User: The target is hydroxypyruvate isomerase from Burkholderia.

Target sequence: MLKFSANIGLLFTEFPFEERFAAAKDAGFKAVEFPFPEGMRPSEVAGLLETAGLEQSLANMPYQPDDLGIAAAPGRETEFLERLEVAFSYAQATGCRTLHVLAGKRPAGTAQADCDETLTQNLEVAALLASTRKVTLVLEAINRRAVPDFSLSSIHHAARIVRDVAKPNVRLLLDLYHAGAVGEDMNGVLATYGADAGYVQIAGFANRNEPDDGAADYVELLARLSQVGYSGYVGCEYRPARGTTEGLAWLARHVG

Starting minibinder sequence: MSELMRFVLRFLRDILSANPDDAESFVRQARRAAKATGDPENEAFVERVAEALRQGKLAEFLAQ

Predicted starting complex, target first:
């Protein structure tokens, strides 16, 4: 049985942030994912998780809006270690065991091959450090329609980097929206990458709304995901078309 | 002490506590990071760490 995580940066935004944890729990989610709120210490967030009886299923390394991560940026290795230390401190506080390493935009004038080499080397060092903390690192491709200069735009390219790193705690973040919205063969994607994915995210393919919009057959896709042996959380990263709870009929079909 | 040196010391302690066999791989990556800073003091520091590792004295080095 798949377990679902609510992205409370997008879901339950009808409530103040601190109230979203209880709302997600009451709706049947087993976990939450979110960017850390400004002005709140990691220990305060951990308290909200504990009170609601929820896990944090995914955390991001810190990033700036203009870089979207620096893992693929040559020459910024000390800063990468600094951001990694911050991410580990947050993950330790909340008990989160899956950390998204954002590859970042390709710096101007930098060859793609140099970005790939830098990303691989940074993931190798991050994997060693993450293993001391029992943290899995996940790597996401973000399609070029969403971020034209992102250094890692293809799920197949991201998967190759993950295989080249060859660490058991470095895995693919399989965001089905980013693959499906650009017309990937979704059954092929799940057959190829689903069993070894470190994390999965979903949204409807048409407008990044609920995963029941008819453009994607999530009844079939989620059944396939289970069949290939994925047993992690499924992160629900979508914008409700109307109120969050009003759109959750799809969830009831998948939870038991 | 530079930020790189601080990170190398902190992270290497974590590696030695968890899986000492990873120390060589980490020191290789630390060399790469030190070179990228362009600061000879960072490079010299990591070479002292590497020497301590070769001599089997890394834990003693870090205890200082």
């Amino acid at each position: 049985m798949l377990k679902f995580s609510a992205n409370i940066g997008l879901l339950f935004t009808e409530f103040p942030f601190e109230e979203r944890f209880a709302a997600a729990k009451d709706a049947g989610f087993k976990a939450v994912e979110f960017p850390f709120p400004e002005g709140m210490r990691p220990s305060e967030v951990a308290g909200l998780l504990e009170t609601a009886g929820l896990e944090q299923s995914l955390a991001n390394m810190p990033y700036q809006p203009d870089d979207l991560g620096i893992a693929a940026a040559p020459g910024r290795e000390t800063e990468f270690l600094e951001r990694l230390e911050v991410a580990f401190s947050y993950a330790q506080a909340t008990g989160c065991r899956t950390l998204h390493v954002l590859a970042g935009k390709r710096p101007a004038g930098t060859a793609q091959a140099d970005c790939d080499e830098t990303l691989t080397q940074n993931l190798e060092v991050a994997a060693l450090l993450a293993s001391t903390r029992k943290v899995t690192l996940v790597l996401e491709a973000i399609n070029r329609r969403a971020v034209p200069d992102f250094s890692l735009s293809s799920i197949h390219h991201a998967a190759r980097i993950v295989r080249d790193v060859a660490k058991p705690n470095v895995r693919l973040l399989l965001d089905l929206y980013h693959a499906g919205a650009v017309g990937e063969d979704m059954n092929g994607v799940l057959a190829t990458y689903g069993a070894d994915a470190g994390y999965v995210q979903i949204a409807g393919f048409a407008n990044r709304n609920e995963p029941d919009d008819g453009a994607a057959d999530y009844v079939e896709l989620l059944a396939r995901l289970s069949q290939v042996g994925y047993s992690g959380y499924v992160g629900c990263e979508y914008r409700p078309a109307r109120g969050t709870t009003e759109g959750l009929a799809w969830l009831a079909r998948h939870v038991g | 002490m530079s930020e790189l040196m601080r990170f190398v010391l902190r992270f290497l302690r974590d590696i030695l506590s968890a899986n000492p066999d990873d120390a060589e791989s980490f020191v290789r990556q630390a060399r790469r990071a030190a070179k990228a800073t362009g600061d000879p003091e960072n490079e010299a520091f990591v070479e002292r760490v590497a020497e301590a590792l070769r001599q089997g004295k890394l834990a003693e080095f870090l205890a200082q």

Advisor: All the structures and binding effects discussed here are computed, not measured.

User: Does I15M make this design a weaker binder of the target?

Advisor: Yes, it is predicted to be far weaker. I15, on the binder's first helix, rests against the target's L129. With methionine the binder cannot be placed reliably, so there are no new contacts to compare. Possibly a compact, branched side chain suits this spot better than a long, flexible one. I15 stays.

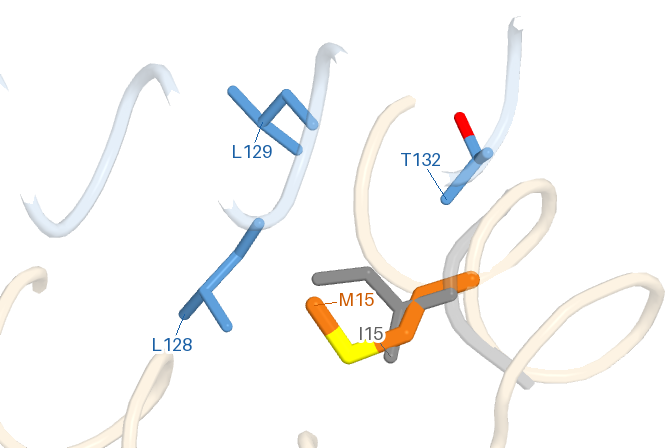
I15M laid onto the earlier design's pose, with the old side chain gray, the new one orange, and target residues L128, L129 and T132 blue. These views use one predicted model apiece and draw its polar contacts as dashes; the description keeps to bonds found in a majority of the models.

User: Is F7R likely to make the binder stickier toward the target?

Advisor: Yes, the prediction is that it becomes much stickier. On the first helix, F7 lies against the target's T78, L81, E82 and E85, putting an oily ring beside acidic groups. Arginine still touches L81, E82 and E85, and adds a salt bridge to E85. Its long stem probably preserves the packing while its positive tip complements the acids. Elsewhere, binder F11 reaches target F88, binder Q29 moves from target E124 to N122 and L81, and binder R32 loses its hydrogen bond to target Q121. F7R is carried forward.

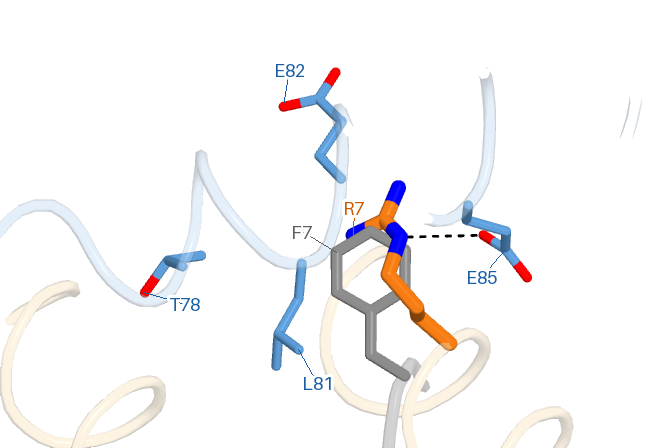
F7R with target residues T78, L81, E82 and E85.

User: Can D21G be regarded as beneficial for engagement of the target?

Advisor: No, it is predicted to be inconsequential. Position 21 sits early in the binder's second helix, where neither aspartate nor glycine makes lasting contact with the target. This variant is set aside.

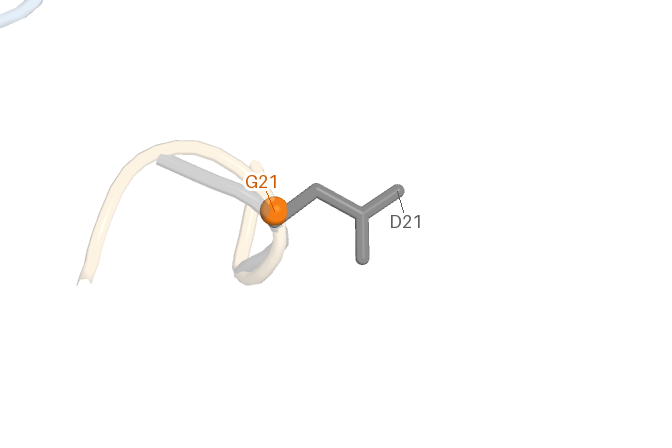
D21G, with no target residue near enough to be drawn.

User: True or false: with R10Y and A33Y, the binder no longer binds as well as the best design so far.

Advisor: True, it is expected to bind far less well. On the first helix, R10Y exchanges a salt bridge to target E85 for a hydrogen bond to target R133. On the second, A33 nestles against target E77 and T78, whereas tyrosine spreads across E77, L81 and V125, keeping the backbone hydrogen bond to T78. Binder Q29 loses its hold on target L81 and N122. The large ring at 33 may crowd its neighbours, but either replacement could be responsible, and neither is kept.

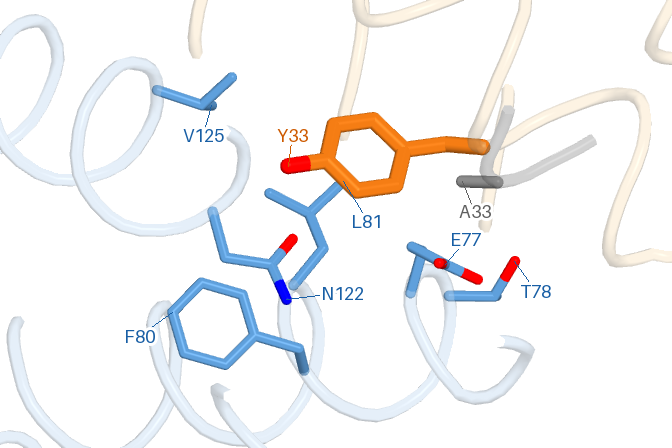
A33Y with target residues E77, T78, F80, L81, N122 and V125.

User: Is the version with R10F and Q29E a better binder than the best design so far?

Advisor: No, it is modelled as a much poorer one. Beforehand, binder R10 pairs with target E85, while Q29 on the second helix touches target L81 and V125 and hydrogen-bonds to N122. The variant yields no trustworthy arrangement on the target. Removing a positive charge and adding a negative one plausibly works against this acidic surface, though the two effects cannot be separated. Both replacements are dropped.

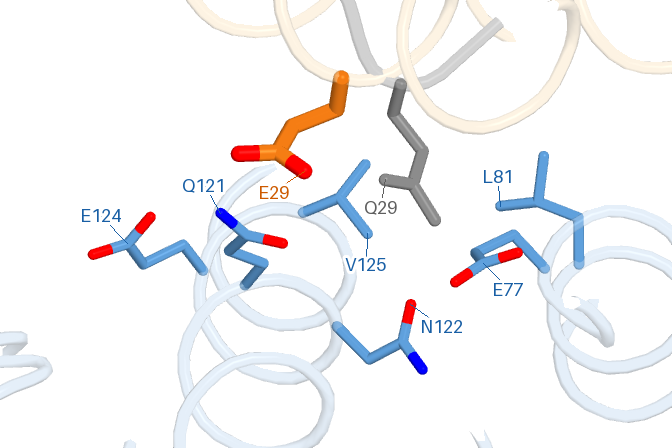
Q29E with target residues E77, L81, Q121, N122, E124 and V125.

User: Is binding preserved in the variant with L4F and D21G?

Advisor: Preserved and improved, according to the prediction. L4, near the start of the first helix, only grazes target T78, while the larger phenylalanine settles against it. Position 21 remains out of contact. Binder R32 gains a salt bridge to target E77 and a hydrogen bond to Q121, although binder Q29 and A33 lose hydrogen bonds. Since D21G alone makes little difference, L4F is the likelier source of the gain. Both join F7R in the best design so far.

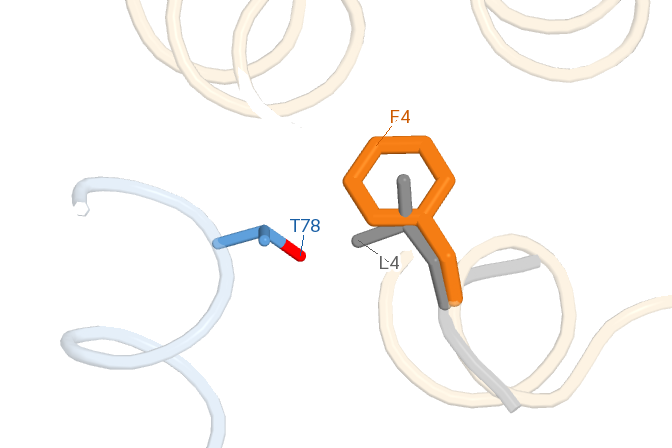
L4F with target residue T78.

User: Do F4V, F26Y and R32A together make this a weaker binder?

Advisor: Yes, far weaker in the prediction. Valine at 4 no longer reaches target T78, and alanine at 32 gives up arginine's links to target E77 and Q121. F26, on the second helix, covers the target's hydrophobic V125 and L129, but the binder now sits differently and its tyrosine meets target P65 instead. A hydroxyl may be unwelcome on that greasy patch, yet no single replacement can be blamed. None is retained.

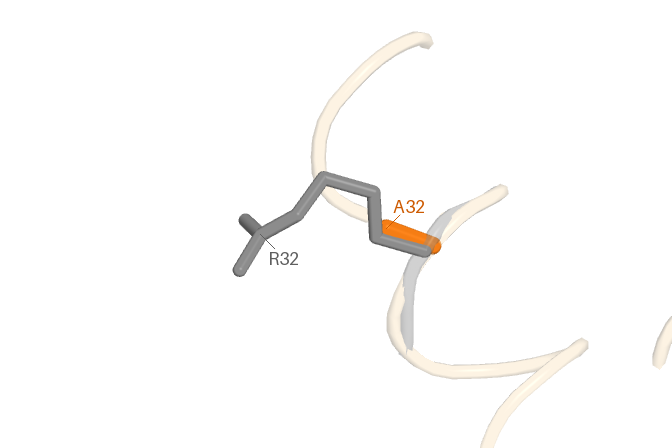
R32A with the old binder laid onto the new pose and no target residue close enough to be drawn.

User: Are M5E, Q29H and A36S likely to make the binder stickier?

Advisor: Yes, it is expected to be stickier. Binder Q29 touches target V125, and histidine keeps that contact while also leaning on Q121. Further along the second helix, A36 merely brushes target G75, E77 and T78. Serine fits closely against G75 and E77 and hydrogen-bonds to the T78 backbone, a job suited to a small hydroxyl side chain. Position 5 on the first helix stays clear of the target either way, and binder R7 adds a salt bridge to target E82. The closer fit at 29 and 36 may explain the gain, but the credit belongs to the group, and all three are carried forward.

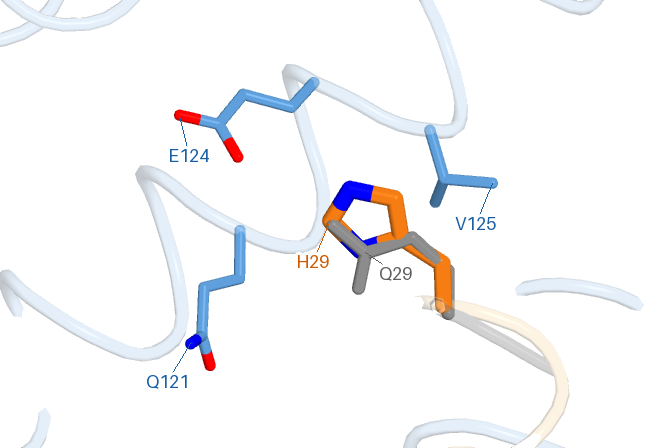
Q29H with target residues Q121, E124 and V125.

User: Can R7Y with A33S be regarded as beneficial for engaging the target?

Advisor: No, the pair is computed to be strongly detrimental. Tyrosine at 7 still lies against target E82 and E85, but loses L81 and cannot form arginine's salt bridges. Serine at 33 keeps alanine's contacts with target E77 and T78 and adds a backbone hydrogen bond to T78, while binder F26 loses target L129. The missing charge at 7 seems the likeliest cause, though it is not isolated here. R7 and A33 stay.

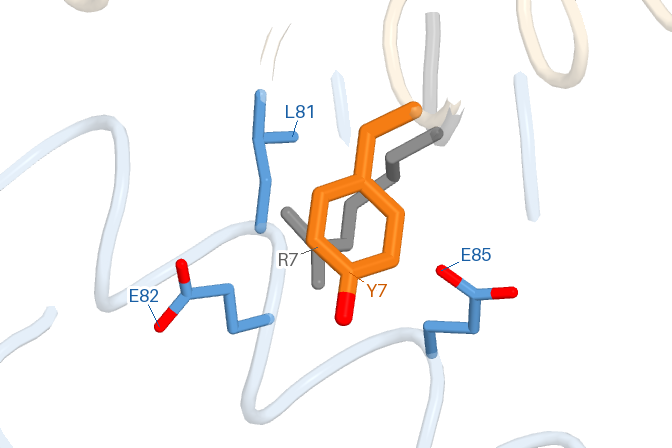
R7Y with target residues L81, E82 and E85.

User: True or false: with R7V, F11V and A33T, the binder falls short of the best design so far.

Advisor: True, its predicted binding is far worse. The replacements remove R7's charge beside target E82 and E85, shrink the first helix's F11 where it covers target L81, E85 and L129, and put a branched side chain at 33 beside target E77 and T78. The variant has no dependable placement, so lost charge pairing and poorer packing are only inferences. It is discarded.

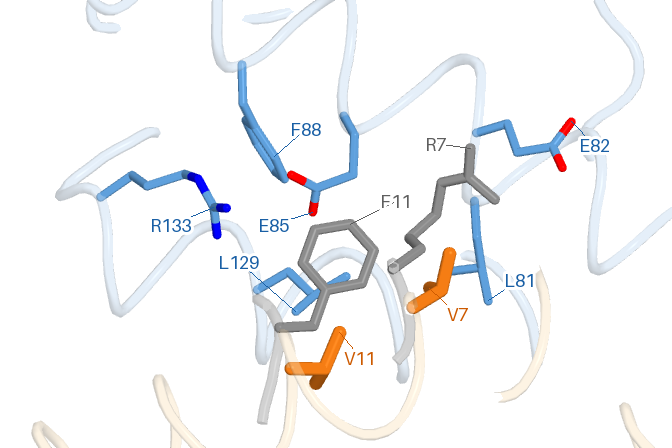
R7V and F11V with target residues L81, E82, E85, F88, L129 and R133.

User: Is the R32K version a better binder than the best design so far?

Advisor: No, they are predicted to be on par. Binder R32 forms a salt bridge with target E77 and hydrogen-bonds to N122 and the Q121 backbone. Lysine touches E77 and Q121 and hydrogen-bonds to Q121, without the salt bridge. Binder H29 picks up hydrogen bonds to target E124 and the Q121 backbone, which may compensate. R32 remains.

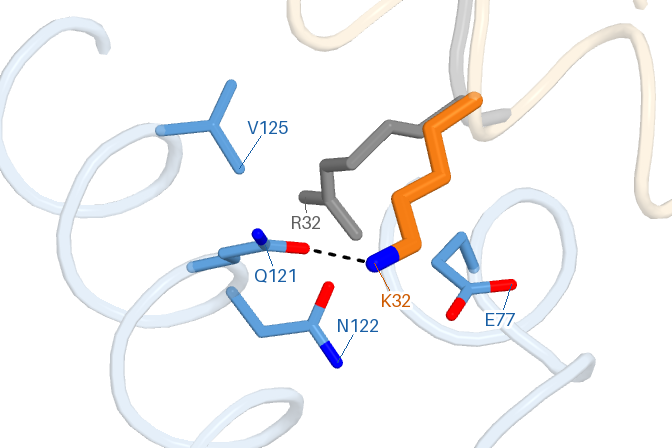
R32K with target residues E77, Q121, N122 and V125.

User: Is binding preserved in the variant with R10L and R32P?

Advisor: Yes, modelled binding is essentially preserved. Leucine at 10 rests on target E85 in place of a salt bridge, and binder R6 pairs with E85 instead. Proline at 32 loses arginine's polar links and only skims target E77, while binder H29 gains hydrogen bonds to target Q121 and E124. Binder R7 also loses its bridge to target E82. Neighbours may be covering these losses, but the contacts do not explain why proline, usually disruptive in a helix, is tolerated. Neither replacement is adopted.

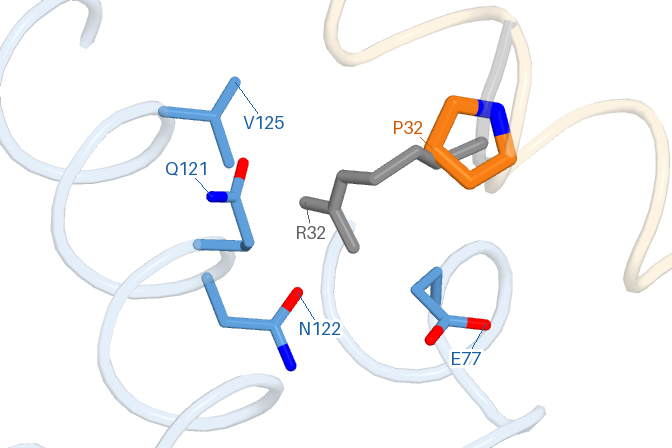
R32P with target residues E77, Q121, N122 and V125.

User: Do R10N, D22S and A33G weaken the binder?

Advisor: Yes, it is predicted to be weaker. Asparagine at 10 lets go of target E85, and binder R6 again steps in. Serine at 22, early in the second helix, touches target L128 just as aspartate does. Glycine at 33 makes a backbone hydrogen bond to target T78 but loses alanine's snug contact with E77 and T78. The missing methyl group and glycine's flexibility may matter, though the other replacements could contribute. All three are left behind.

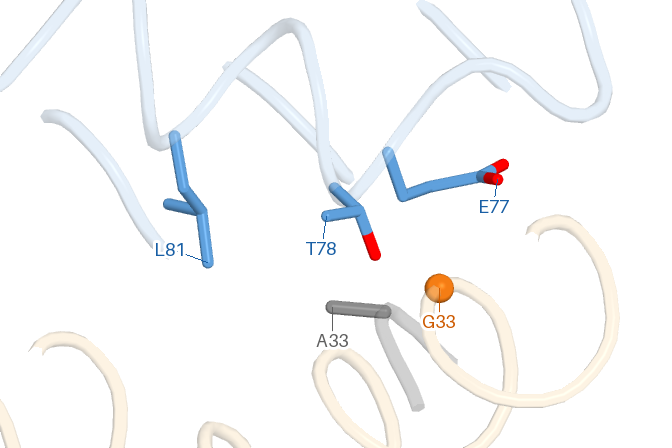
A33G with target residues E77, T78 and L81.

User: Is S25A likely to make the binder stickier?

Advisor: No, binding is expected to stay about the same. At this second-helix position, serine and alanine both make only glancing contact with target L128, so the hydroxyl appears to add little. S25 is kept.

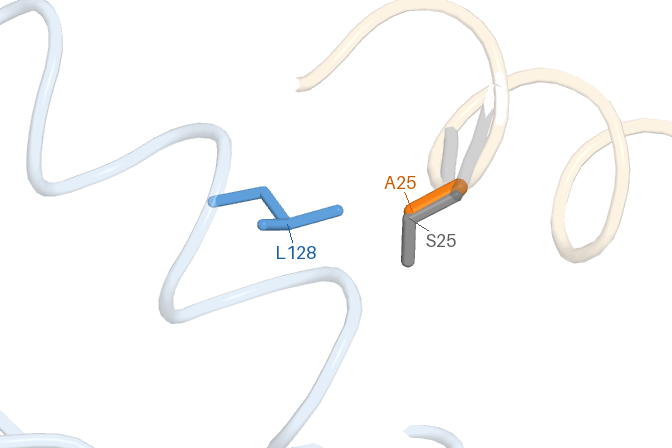
S25A with target residue L128.

User: Can F11P be regarded as beneficial for engagement of the target?

Advisor: No, it is predicted to be highly detrimental. Binder F11 spans target L81, E85 and L129, whereas proline reaches only L129. Binder R7 also stops lying closely against L81 and E85. Proline probably both leaves hydrophobic surface uncovered and distorts the first helix. F11 stays.

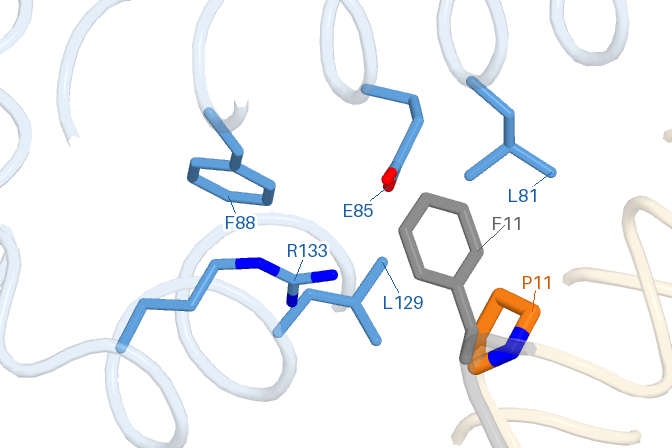
F11P with target residues L81, E85, F88, L129 and R133.

User: True or false: with F11H, the binder no longer binds as well as the best design so far.

Advisor: True, it is computed to bind less well. Histidine keeps target L129 but loses phenylalanine's contacts with L81 and E85. A smaller, more polar ring seems unable to bridge the two leucines. The penalty is milder than with proline, perhaps because histidine is easier for a helix to accommodate. F11 is retained.

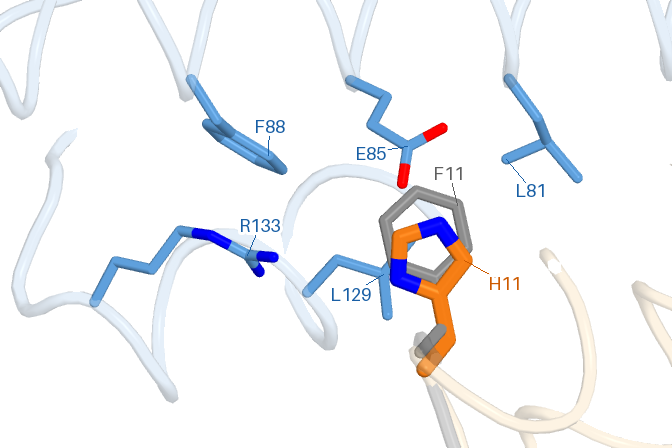
F11H with target residues L81, E85, F88, L129 and R133.

User: Which design comes out best overall?

Advisor: The one carrying L4F, M5E, F7R, D21G, Q29H and A36S. It is predicted to bind far better than the start, and its interface is modelled with confidence.

Final sequence: MSEFERRVLRFLRDILSANPGDAESFVRHARRAAKSTGDPENEAFVERVAEALRQGKLAEFLAQ

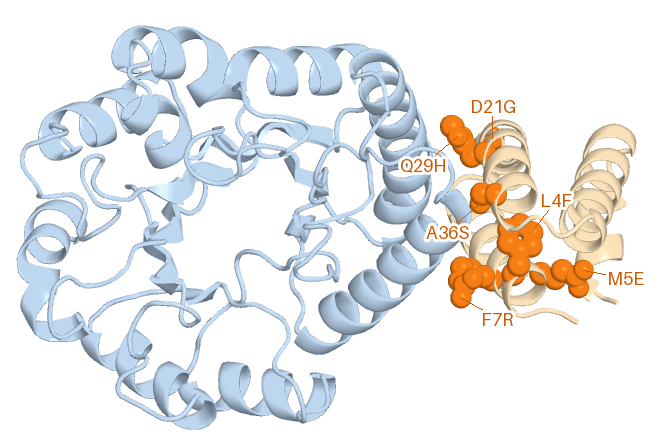
The whole final complex, with the target pale blue, the binder pale orange, and side chains that differ from the start as orange spheres.

User: What does this target want from a binder?

Advisor: The predictions favor two helices that cover the target's hydrophobic L81, V125 and L129 and bring positive charge to its E82 and E85. The clearest preferences are on the binder's first helix: arginine at 7, phenylalanine at 11, and isoleucine rather than methionine at 15. Phenylalanine at 4 probably helps against target T78. Binder D14 pairs with target R133, though no variant tests it.

On the second helix, the evidence comes mostly from combined replacements. It favors phenylalanine at 26 over the hydrophobic patch, histidine at 29 beside target Q121 and V125, and small alanine at 33 and serine at 36 against target E77 and T78. Binder positions 10, 21, 25 and 32 tolerate at least some changes.

The predictions argue against proline or a smaller polar ring at 11. Less directly, they disfavor losing the charge at 7, placing an acid at 29, and making position 33 either larger or smaller than alanine.